# Reshaping a minibinder against a DUF695 protein

The starting design was a 64-residue minibinder that lay along a strand of its target, a DUF695 domain-containing protein from Paenibacillaceae.

Target sequence: MSDQWKVYLSKSKTLIRVDVGIIEDVPINDAVTLLEVNIKSRSFFSKKLDNELVGKVEDEIDSHLTDLDFVVGAITYADSKSFYYYTKQKDLLFNMLNKVLSKYKKLKCVISIGDDPNWQFYLENLYPDDLKSN

Starting binder sequence: MSDILVYIDISLKGLNREERIRALREAREEVRRQIPEAGEADEDSYEIFMLFVRDVDYILFRRR

The predicted pose of the binder on its target:
Amino acid sequence: MSDQWKVYLSKSKTLIRVDVGIIEDVPINDAVTLLEVNIKSRSFFSKKLDNELVGKVEDEIDSHLTDLDFVVGAITYADSKSFYYYTKQKDLLFNMLNKVLSKYKKLKCVISIGDDPNWQFYLENLYPDDLKSN
Amino acid sequence: MSDILVYIDISLKGLNREERIRALREAREEVRRQIPEAGEADEDSYEIFMLFVRDVDYILFRRR
């Protein structure tokens, strides 16, 4: 966990929260698995996300993370929110996420897992745009 | 060309709880300054302002 973060709004109107100092503080070659938790409302009548409830989910996930798990950021969309983790222990993190998320019946939560040893998603989608070139 | 419309940098080094509370207040004012329609503009601008502040609050007060 670093002490340097950014919060910014992209041209696509997505809100991004990112740990920008983490790449200096952690050997990223050892945390090669990216996990995304995408959270939406399960409500049939309202697509608006209950941000207080999502905050409880996030706090509970954070309370179970170890020093083998790295919180790198979050993206807020119009009707959903995604949290991003890199990990050295994908099976343990995946099992913990499933256990936590199953408690929240009003939310539709989807976990996605992928190998990303070079942290390409972090650099291209979370870290601010001045690293991109044309 | 950056595609960033609005941004806030947050440094946590050496901040105690009182300093984090002050940092949240200052960040709220800075976000409002960068999104001048947030208090009086359309509903989307206000919602974006509130979500922005929520993310800053997370960074400043998340558990460690």

Every structure and every effect on binding described here was a computational prediction, not a measurement.

The binder's first strand and its flanking loops, from Asp3 to Leu12, made backbone hydrogen bonds with the target's stretch from Lys11 back to Asp3. The binder's second helix covered the target's Trp5, Val7, Leu9 and Leu15, and Asp55 on that helix formed salt bridges with the target's Arg17 and Lys81. Each trial made one or more swaps in the best design so far, the incumbent, and was judged against it.

## A loop and the second helix

The first trial put phenylalanine in place of Glu40, a binder loop residue with no lasting contact with the target. The binder bearing this swap was predicted to far outperform the starting design and became the incumbent. The new ring rested against the target's Leu9 and Lys13, while binder Ile4 lost touch with target Pro128. The gain probably came from covering a leucine and the hydrocarbon part of a lysine, a job that glutamate does poorly.

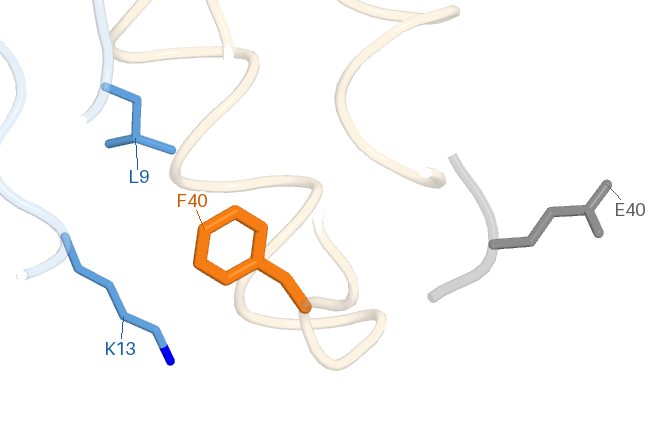
Phenylalanine (orange) in place of Glu40 (gray), with target Leu9 and Lys13 in blue and the old binder laid onto the new pose. Each close-up shows one of several predicted models, with close polar atoms joined by dashes; a bond that most other predictions lack is treated as absent in the text.

Next came leucine in place of Ile59, which sat on the binder's second helix against the target's Trp5 and Arg17. In its presence, predicted binding was diminished, and isoleucine stayed. Leucine reached the same partners, and binder Asp55 gained contact with target Leu15, so the contacts did not explain the loss. Isoleucine's branching may simply have fitted this surface better.

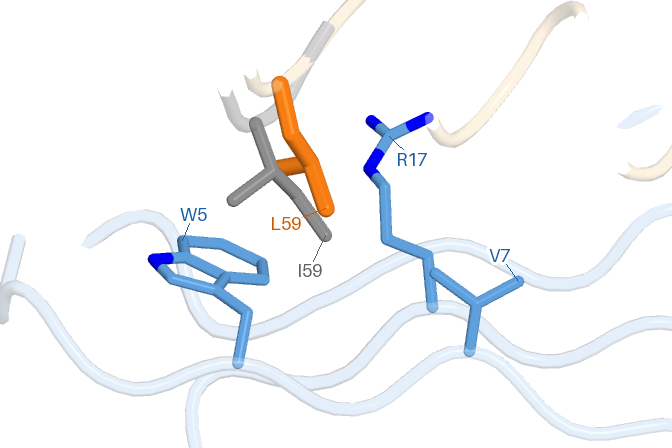
Leucine in place of Ile59, with target Trp5, Val7 and Arg17.

## The strand opposite the target's Leu9 and Lys11

One trial combined phenylalanine in place of Leu5 with leucine in place of Arg63. Binder Leu5 had made a backbone hydrogen bond with target Leu9 and leaned on target Ser10 and Lys11, whereas binder Arg63 only grazed target Asp62. With both swaps, the complex was expected to be much less stable, and neither was kept. Phenylalanine held the backbone bond but lost target Ser10, and the new leucine found no regular partner. Elsewhere, binder Asp3 lost a salt bridge to target Lys11 and binder Ser11 a hydrogen bond to target Gln4, although binder Tyr7 and Phe52 gained contacts. The ring may have disturbed the paired strands, but neither swap was tested alone.

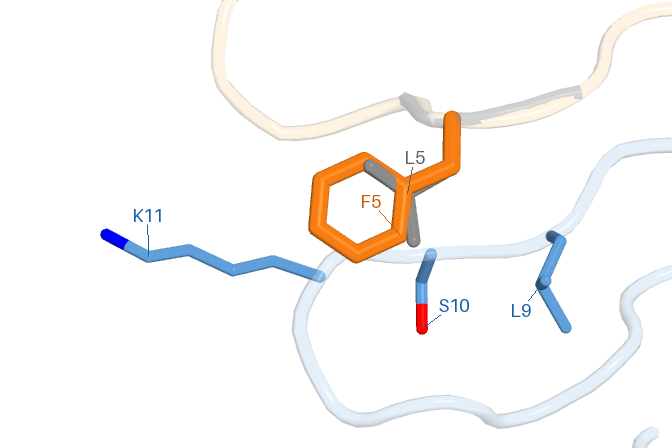
Phenylalanine in place of Leu5, with target Leu9, Ser10 and Lys11.

Aspartate in place of Leu5 brought a charge to the same spot beside the target's Leu9, Ser10 and Lys11. The computed change in binding was essentially nil, so the incumbent stood. Aspartate gave up leucine's contacts and formed a salt bridge with target Lys13, which may have offset any loss.

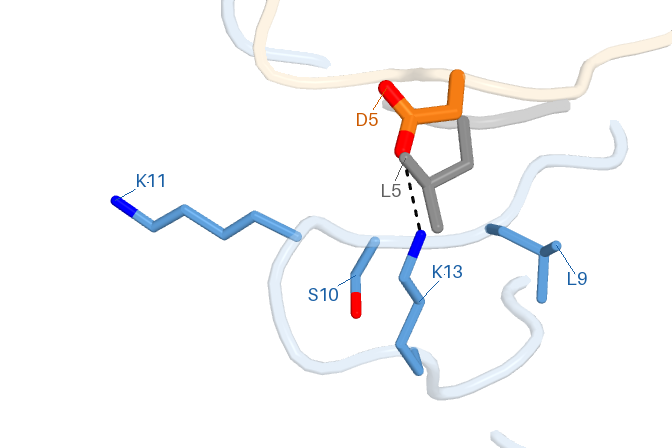
Aspartate in place of Leu5, with target Leu9, Ser10, Lys11 and Lys13.

## The helix over the target's Val7 and Leu15

The next trial put methionine in place of Phe52, a binder helix residue lying against the target's Val7, Tyr8 and Leu15. The binder bearing methionine outperformed the incumbent in the prediction, and the swap was carried forward. Methionine kept target Val7 and Leu15 but let go of Tyr8. Binder Leu5 now also nestled against target Leu9, while binder Asp9 stopped packing against target Lys6. A flexible nonpolar chain plausibly settled into this patch more easily than a rigid ring.

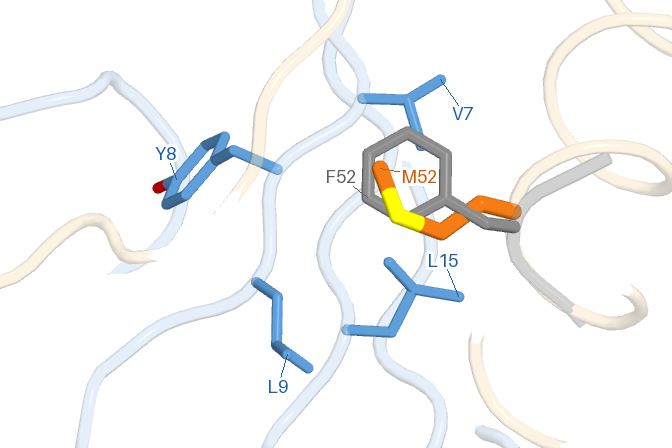
Methionine in place of Phe52, with target Val7, Tyr8, Leu9 and Leu15.

## Along the paired strands

Tyrosine in place of Leu5 replaced a binder side chain that now touched the target's Leu9, Ser10 and Lys11. In its presence, modelled binding fell sharply, and leucine was retained. Tyrosine preserved the backbone bond but lost target Ser10, and binder Tyr7 gained a hydrogen bond to target Lys6, as had happened with phenylalanine. Since aspartate had also lost that serine contact without a penalty, aromatic bulk was the likelier problem.

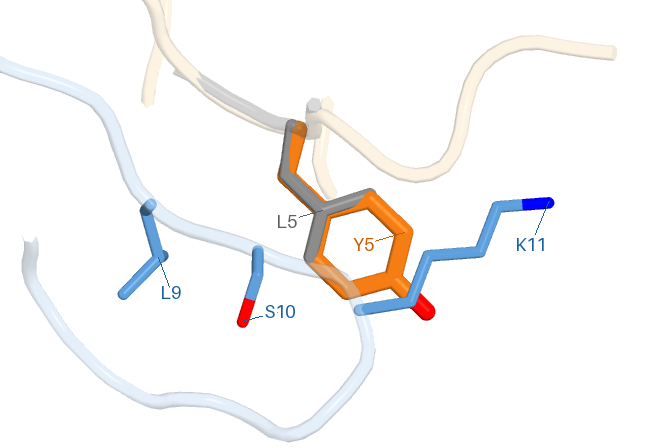
Tyrosine in place of Leu5, with target Leu9, Ser10 and Lys11.

Asparagine in place of Asp3 was tried together with serine in place of Asp9. Binder Asp3 had lain against target Lys11 and shared a backbone hydrogen bond with it, and binder Asp9 had formed a salt bridge with target Lys6. With the pair in the binder, the complex was predicted to be less stable, and both were dropped. Asparagine kept only the backbone bond, while serine touched and hydrogen-bonded to target Lys6. Removing negative charge beside the target's lysines was a likely cause, though the two swaps could not be separated.

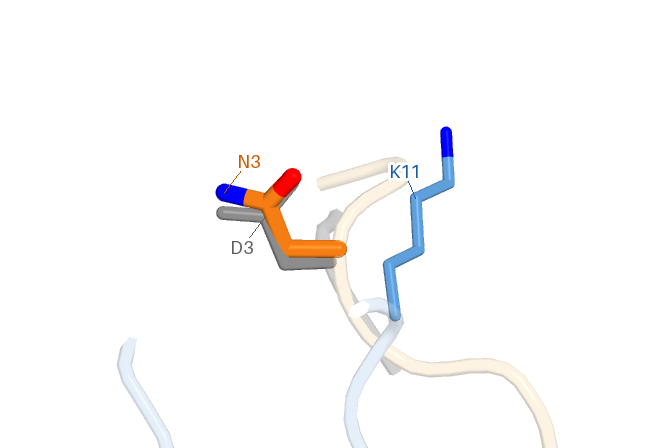
Asparagine in place of binder Asp3, with target Lys11.

Another trial paired aspartate in place of Ser11 with alanine in place of Pro36. Binder Ser11 had hydrogen-bonded to target Gln4, and Pro36, in the binder's first helix, had no consistent target contact. The computed change in binding was an increase, and both swaps entered the incumbent. The contacts did not account for this, as aspartate only brushed the target's Asp3 and Gln4 and alanine stayed off the interface. Alanine generally suits a helix better than proline, but either swap could have been responsible.

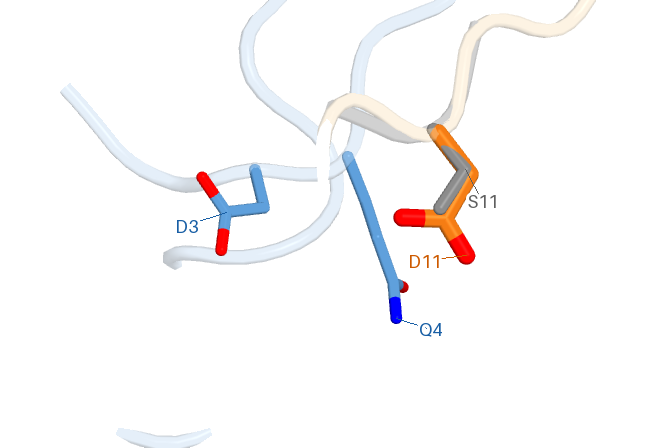
Aspartate in place of Ser11, with target Asp3 and Gln4.

Phenylalanine in place of Tyr7 came with lysine in place of Arg63. Binder Tyr7 had rested on the target's Lys6 and Tyr8, while binder Arg63 had no settled partner. The binder bearing both was predicted to perform like the incumbent, which stayed. Phenylalanine kept the same neighbours, lysine remained unengaged, and binder Met1 picked up target Asp130. The ring at position 7 seemed able to do its job without the hydroxyl.

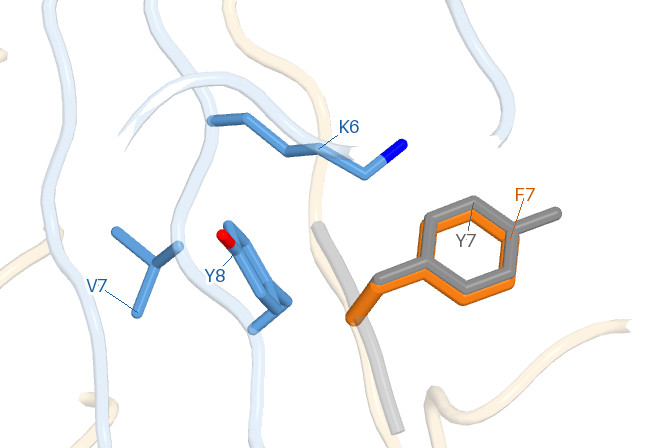
Phenylalanine in place of Tyr7, with target Lys6, Val7 and Tyr8.

Valine in place of Ile4 shortened a binder loop residue that touched the target's Tyr8. With valine present, predicted binding appeared unaffected, and the swap was not adopted. Valine still reached that tyrosine, suggesting that isoleucine's extra carbon added little.

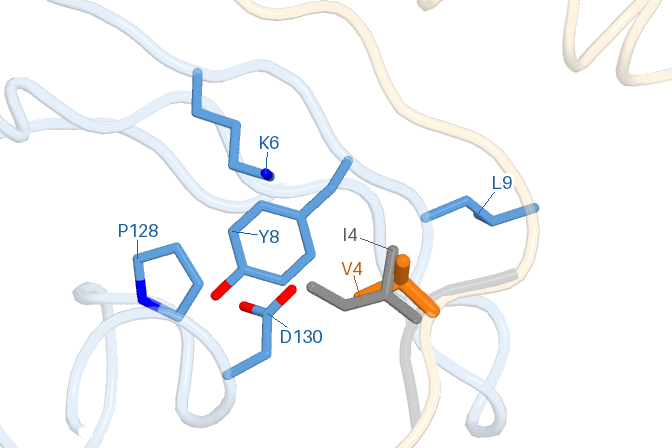
Valine in place of Ile4, with target Lys6, Tyr8, Leu9, Pro128 and Asp130.

Aspartate in place of Leu5 was then tried on the updated incumbent, where leucine met the target's Leu9, Ser10 and Lys11. The resulting complex was expected to be about as stable as before, and leucine remained. This time aspartate made no persistent contact, binder Asp3 lost its backbone bond and packing with target Lys11, and binder Arg62 gained target Met1. The contacts did not explain the tie, but this end of the strand apparently tolerated loosening better than added bulk.

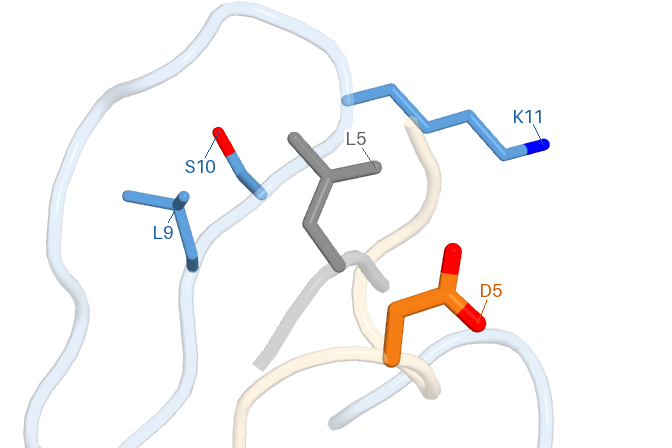
Aspartate in place of Leu5, with target Leu9, Ser10 and Lys11.

The following trial put serine in place of Val6, a binder residue that both packed against the target's Leu9 and shared a backbone hydrogen bond with it. The computed effect was a decrease in binding, so valine was kept. Serine maintained the bond but not the packing, and binder Asp3 no longer leaned on target Lys11. A small polar side chain was probably poor cover for the target's leucine.

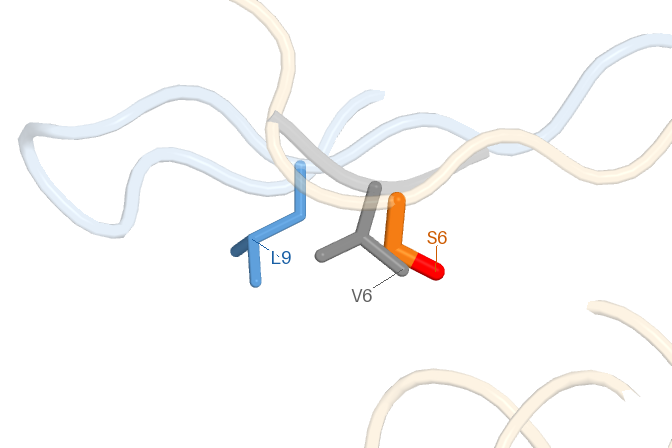
Serine in place of Val6, with target Leu9.

## The binder's tail and the middle of its strand

Lysine in place of Arg63 was next tested alone, at a binder position with no stable hold on the target. The binder bearing it matched the incumbent in the prediction and was set aside. Lysine found no partner either, as might be expected when one positive side chain replaces another at the fringe of an interface.

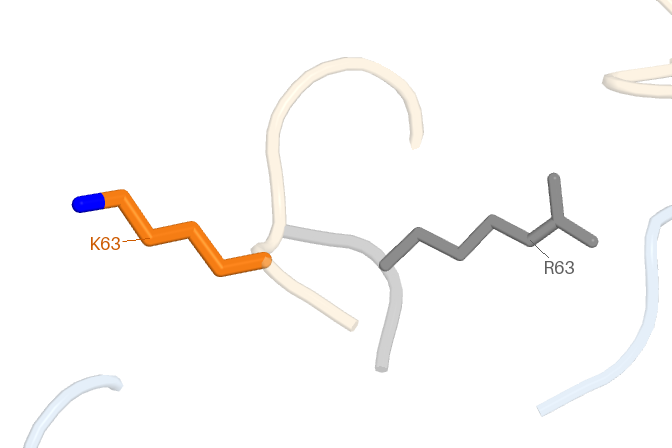
Lysine in place of Arg63, with the old binder laid onto the new pose and no target residue near enough to draw.

Valine in place of Ile8 altered a binder residue joined to the target's Val7 by a backbone hydrogen bond. In its presence, modelled binding was about the same, and the incumbent stood. The bond survived, and binder Arg62 gained contact with target Met1. Both side chains favor strands, which may be what mattered at a position that engaged through its backbone.

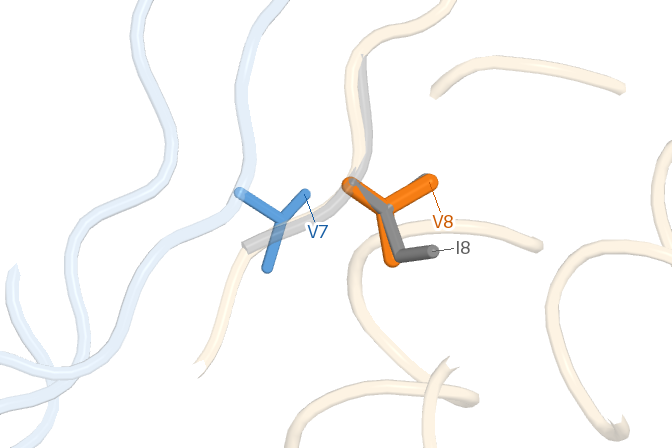
Valine in place of Ile8, with target Val7.

Isoleucine in place of Arg62 removed a binder side chain that lay against the target's Asp59 and formed salt bridges with both Asp59 and Asp62. With this swap, the complex was predicted to be about as stable as before, and arginine stayed. Isoleucine touched target Met1 instead. Salt bridges near a chain end compete with water, so these may have been worth little, or the new contact may have compensated.

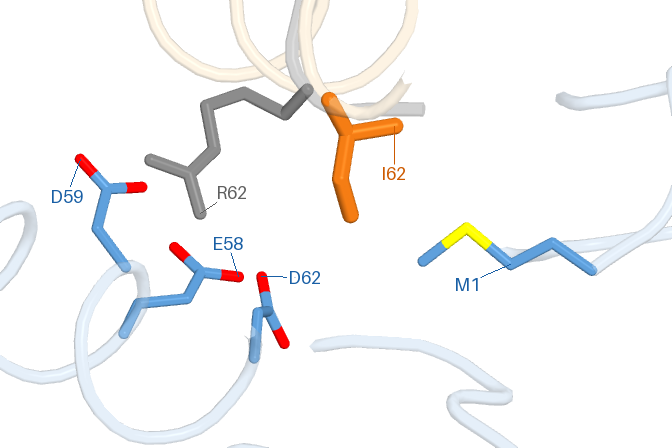
Isoleucine in place of Arg62, with target Met1, Glu58, Asp59 and Asp62.

Asparagine in place of Asp11 neutralized a binder residue that only skimmed the target's Asp3 and Gln4. The calculation showed no appreciable change in binding, and aspartate was retained. Asparagine made the same faint contacts, while binder Arg62 reached target Met1. The earlier gain from the paired swaps therefore probably did not depend on a negative charge at position 11.

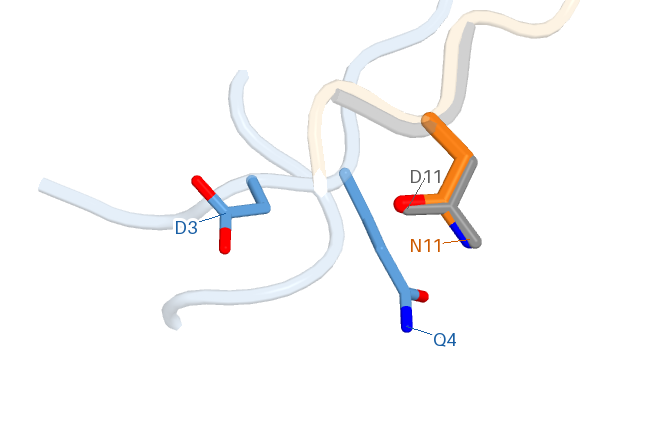
Asparagine in place of Asp11, with target Asp3 and Gln4.

Tyrosine in place of Val6 was combined with tyrosine in place of Arg62. The binder's valine had held target Leu9 through backbone and side chain, and its arginine had paired with target Asp59 and Asp62. The binder bearing both tyrosines was predicted to fall far short of the incumbent and was discarded. Binder Tyr6 lost target Leu9 and merely grazed target Tyr8, while binder Tyr62 rested on target Asp62. Binder Tyr7 also left target Lys6, and binder Ser2 and Ile4 found new partners. This suggested a shifted strand, though the trial alone could not assign the loss to either swap.

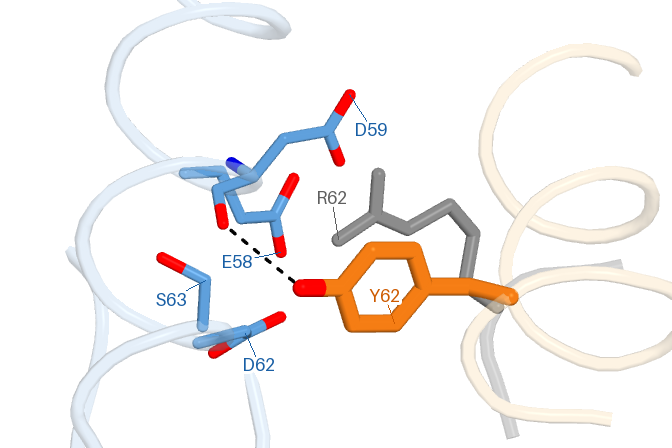
Tyrosine in place of Arg62, with target Glu58, Asp59, Asp62 and Ser63.

Tyrosine in place of Arg62 was also tried by itself, again replacing the partner of the target's Asp59 and Asp62. In its presence, predicted binding appeared unaffected, and the incumbent stayed. The ring lay against target Met1 and Asp62. Its tolerance here pointed to tyrosine at binder position 6 as the likely source of the preceding loss, perhaps because it was too large to sit beside target Leu9.

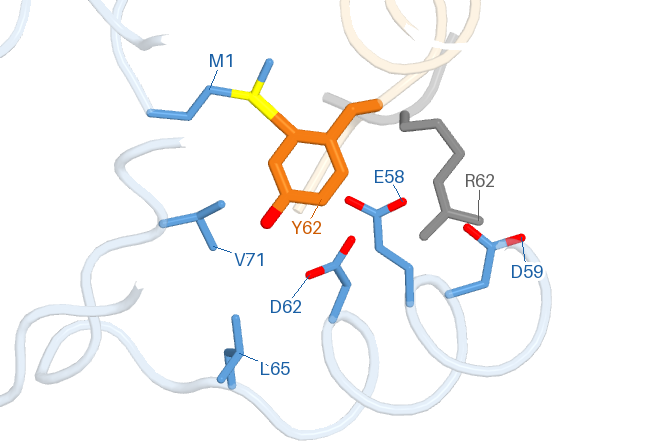
Tyrosine in place of Arg62, with target Met1, Glu58, Asp59, Asp62, Leu65 and Val71.

## The whole interface

The best design carried phenylalanine in place of Glu40, methionine in place of Phe52, aspartate in place of Ser11 and alanine in place of Pro36. Its interface was modelled with confidence, and its predicted binding was far better than that of the starting design.

Final binder sequence: MSDILVYIDIDLKGLNREERIRALREAREEVRRQIAEAGFADEDSYEIFMLMVRDVDYILFRRR

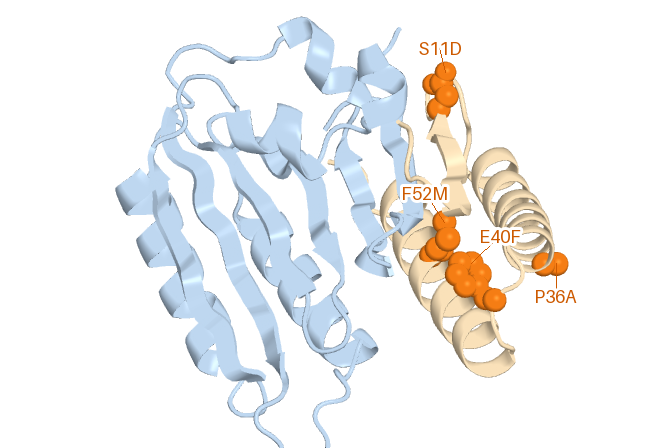
The whole final complex, with the target in pale blue, the binder in pale orange and the side chains that differ from the start as orange spheres.

For this target, the predictions favored a binder that paired its backbone with the stretch from target Asp3 to Lys11 and covered the target's Trp5, Val7, Leu9 and Leu15 with well-fitted nonpolar side chains. On the binder, that meant phenylalanine at 40 and valine at 6 against target Leu9, methionine at 52 over target Val7 and Leu15, and isoleucine at 59 beside target Trp5. Aspartates at binder positions 3 and 9, facing the target's lysines, were favored as a pair. So was aspartate at 11 together with alanine at 36, although asparagine served equally at 11. Binder Asp55 and Tyr58 kept their polar contacts in the best design but were never varied.

The predictions tolerated conservative swaps at binder positions 4, 7, 8 and 63, aspartate at 5, and quite different side chains at 62. They argued against aromatic bulk at 5, serine or probably tyrosine at 6, leucine at 59, and neutralizing positions 3 and 9 together.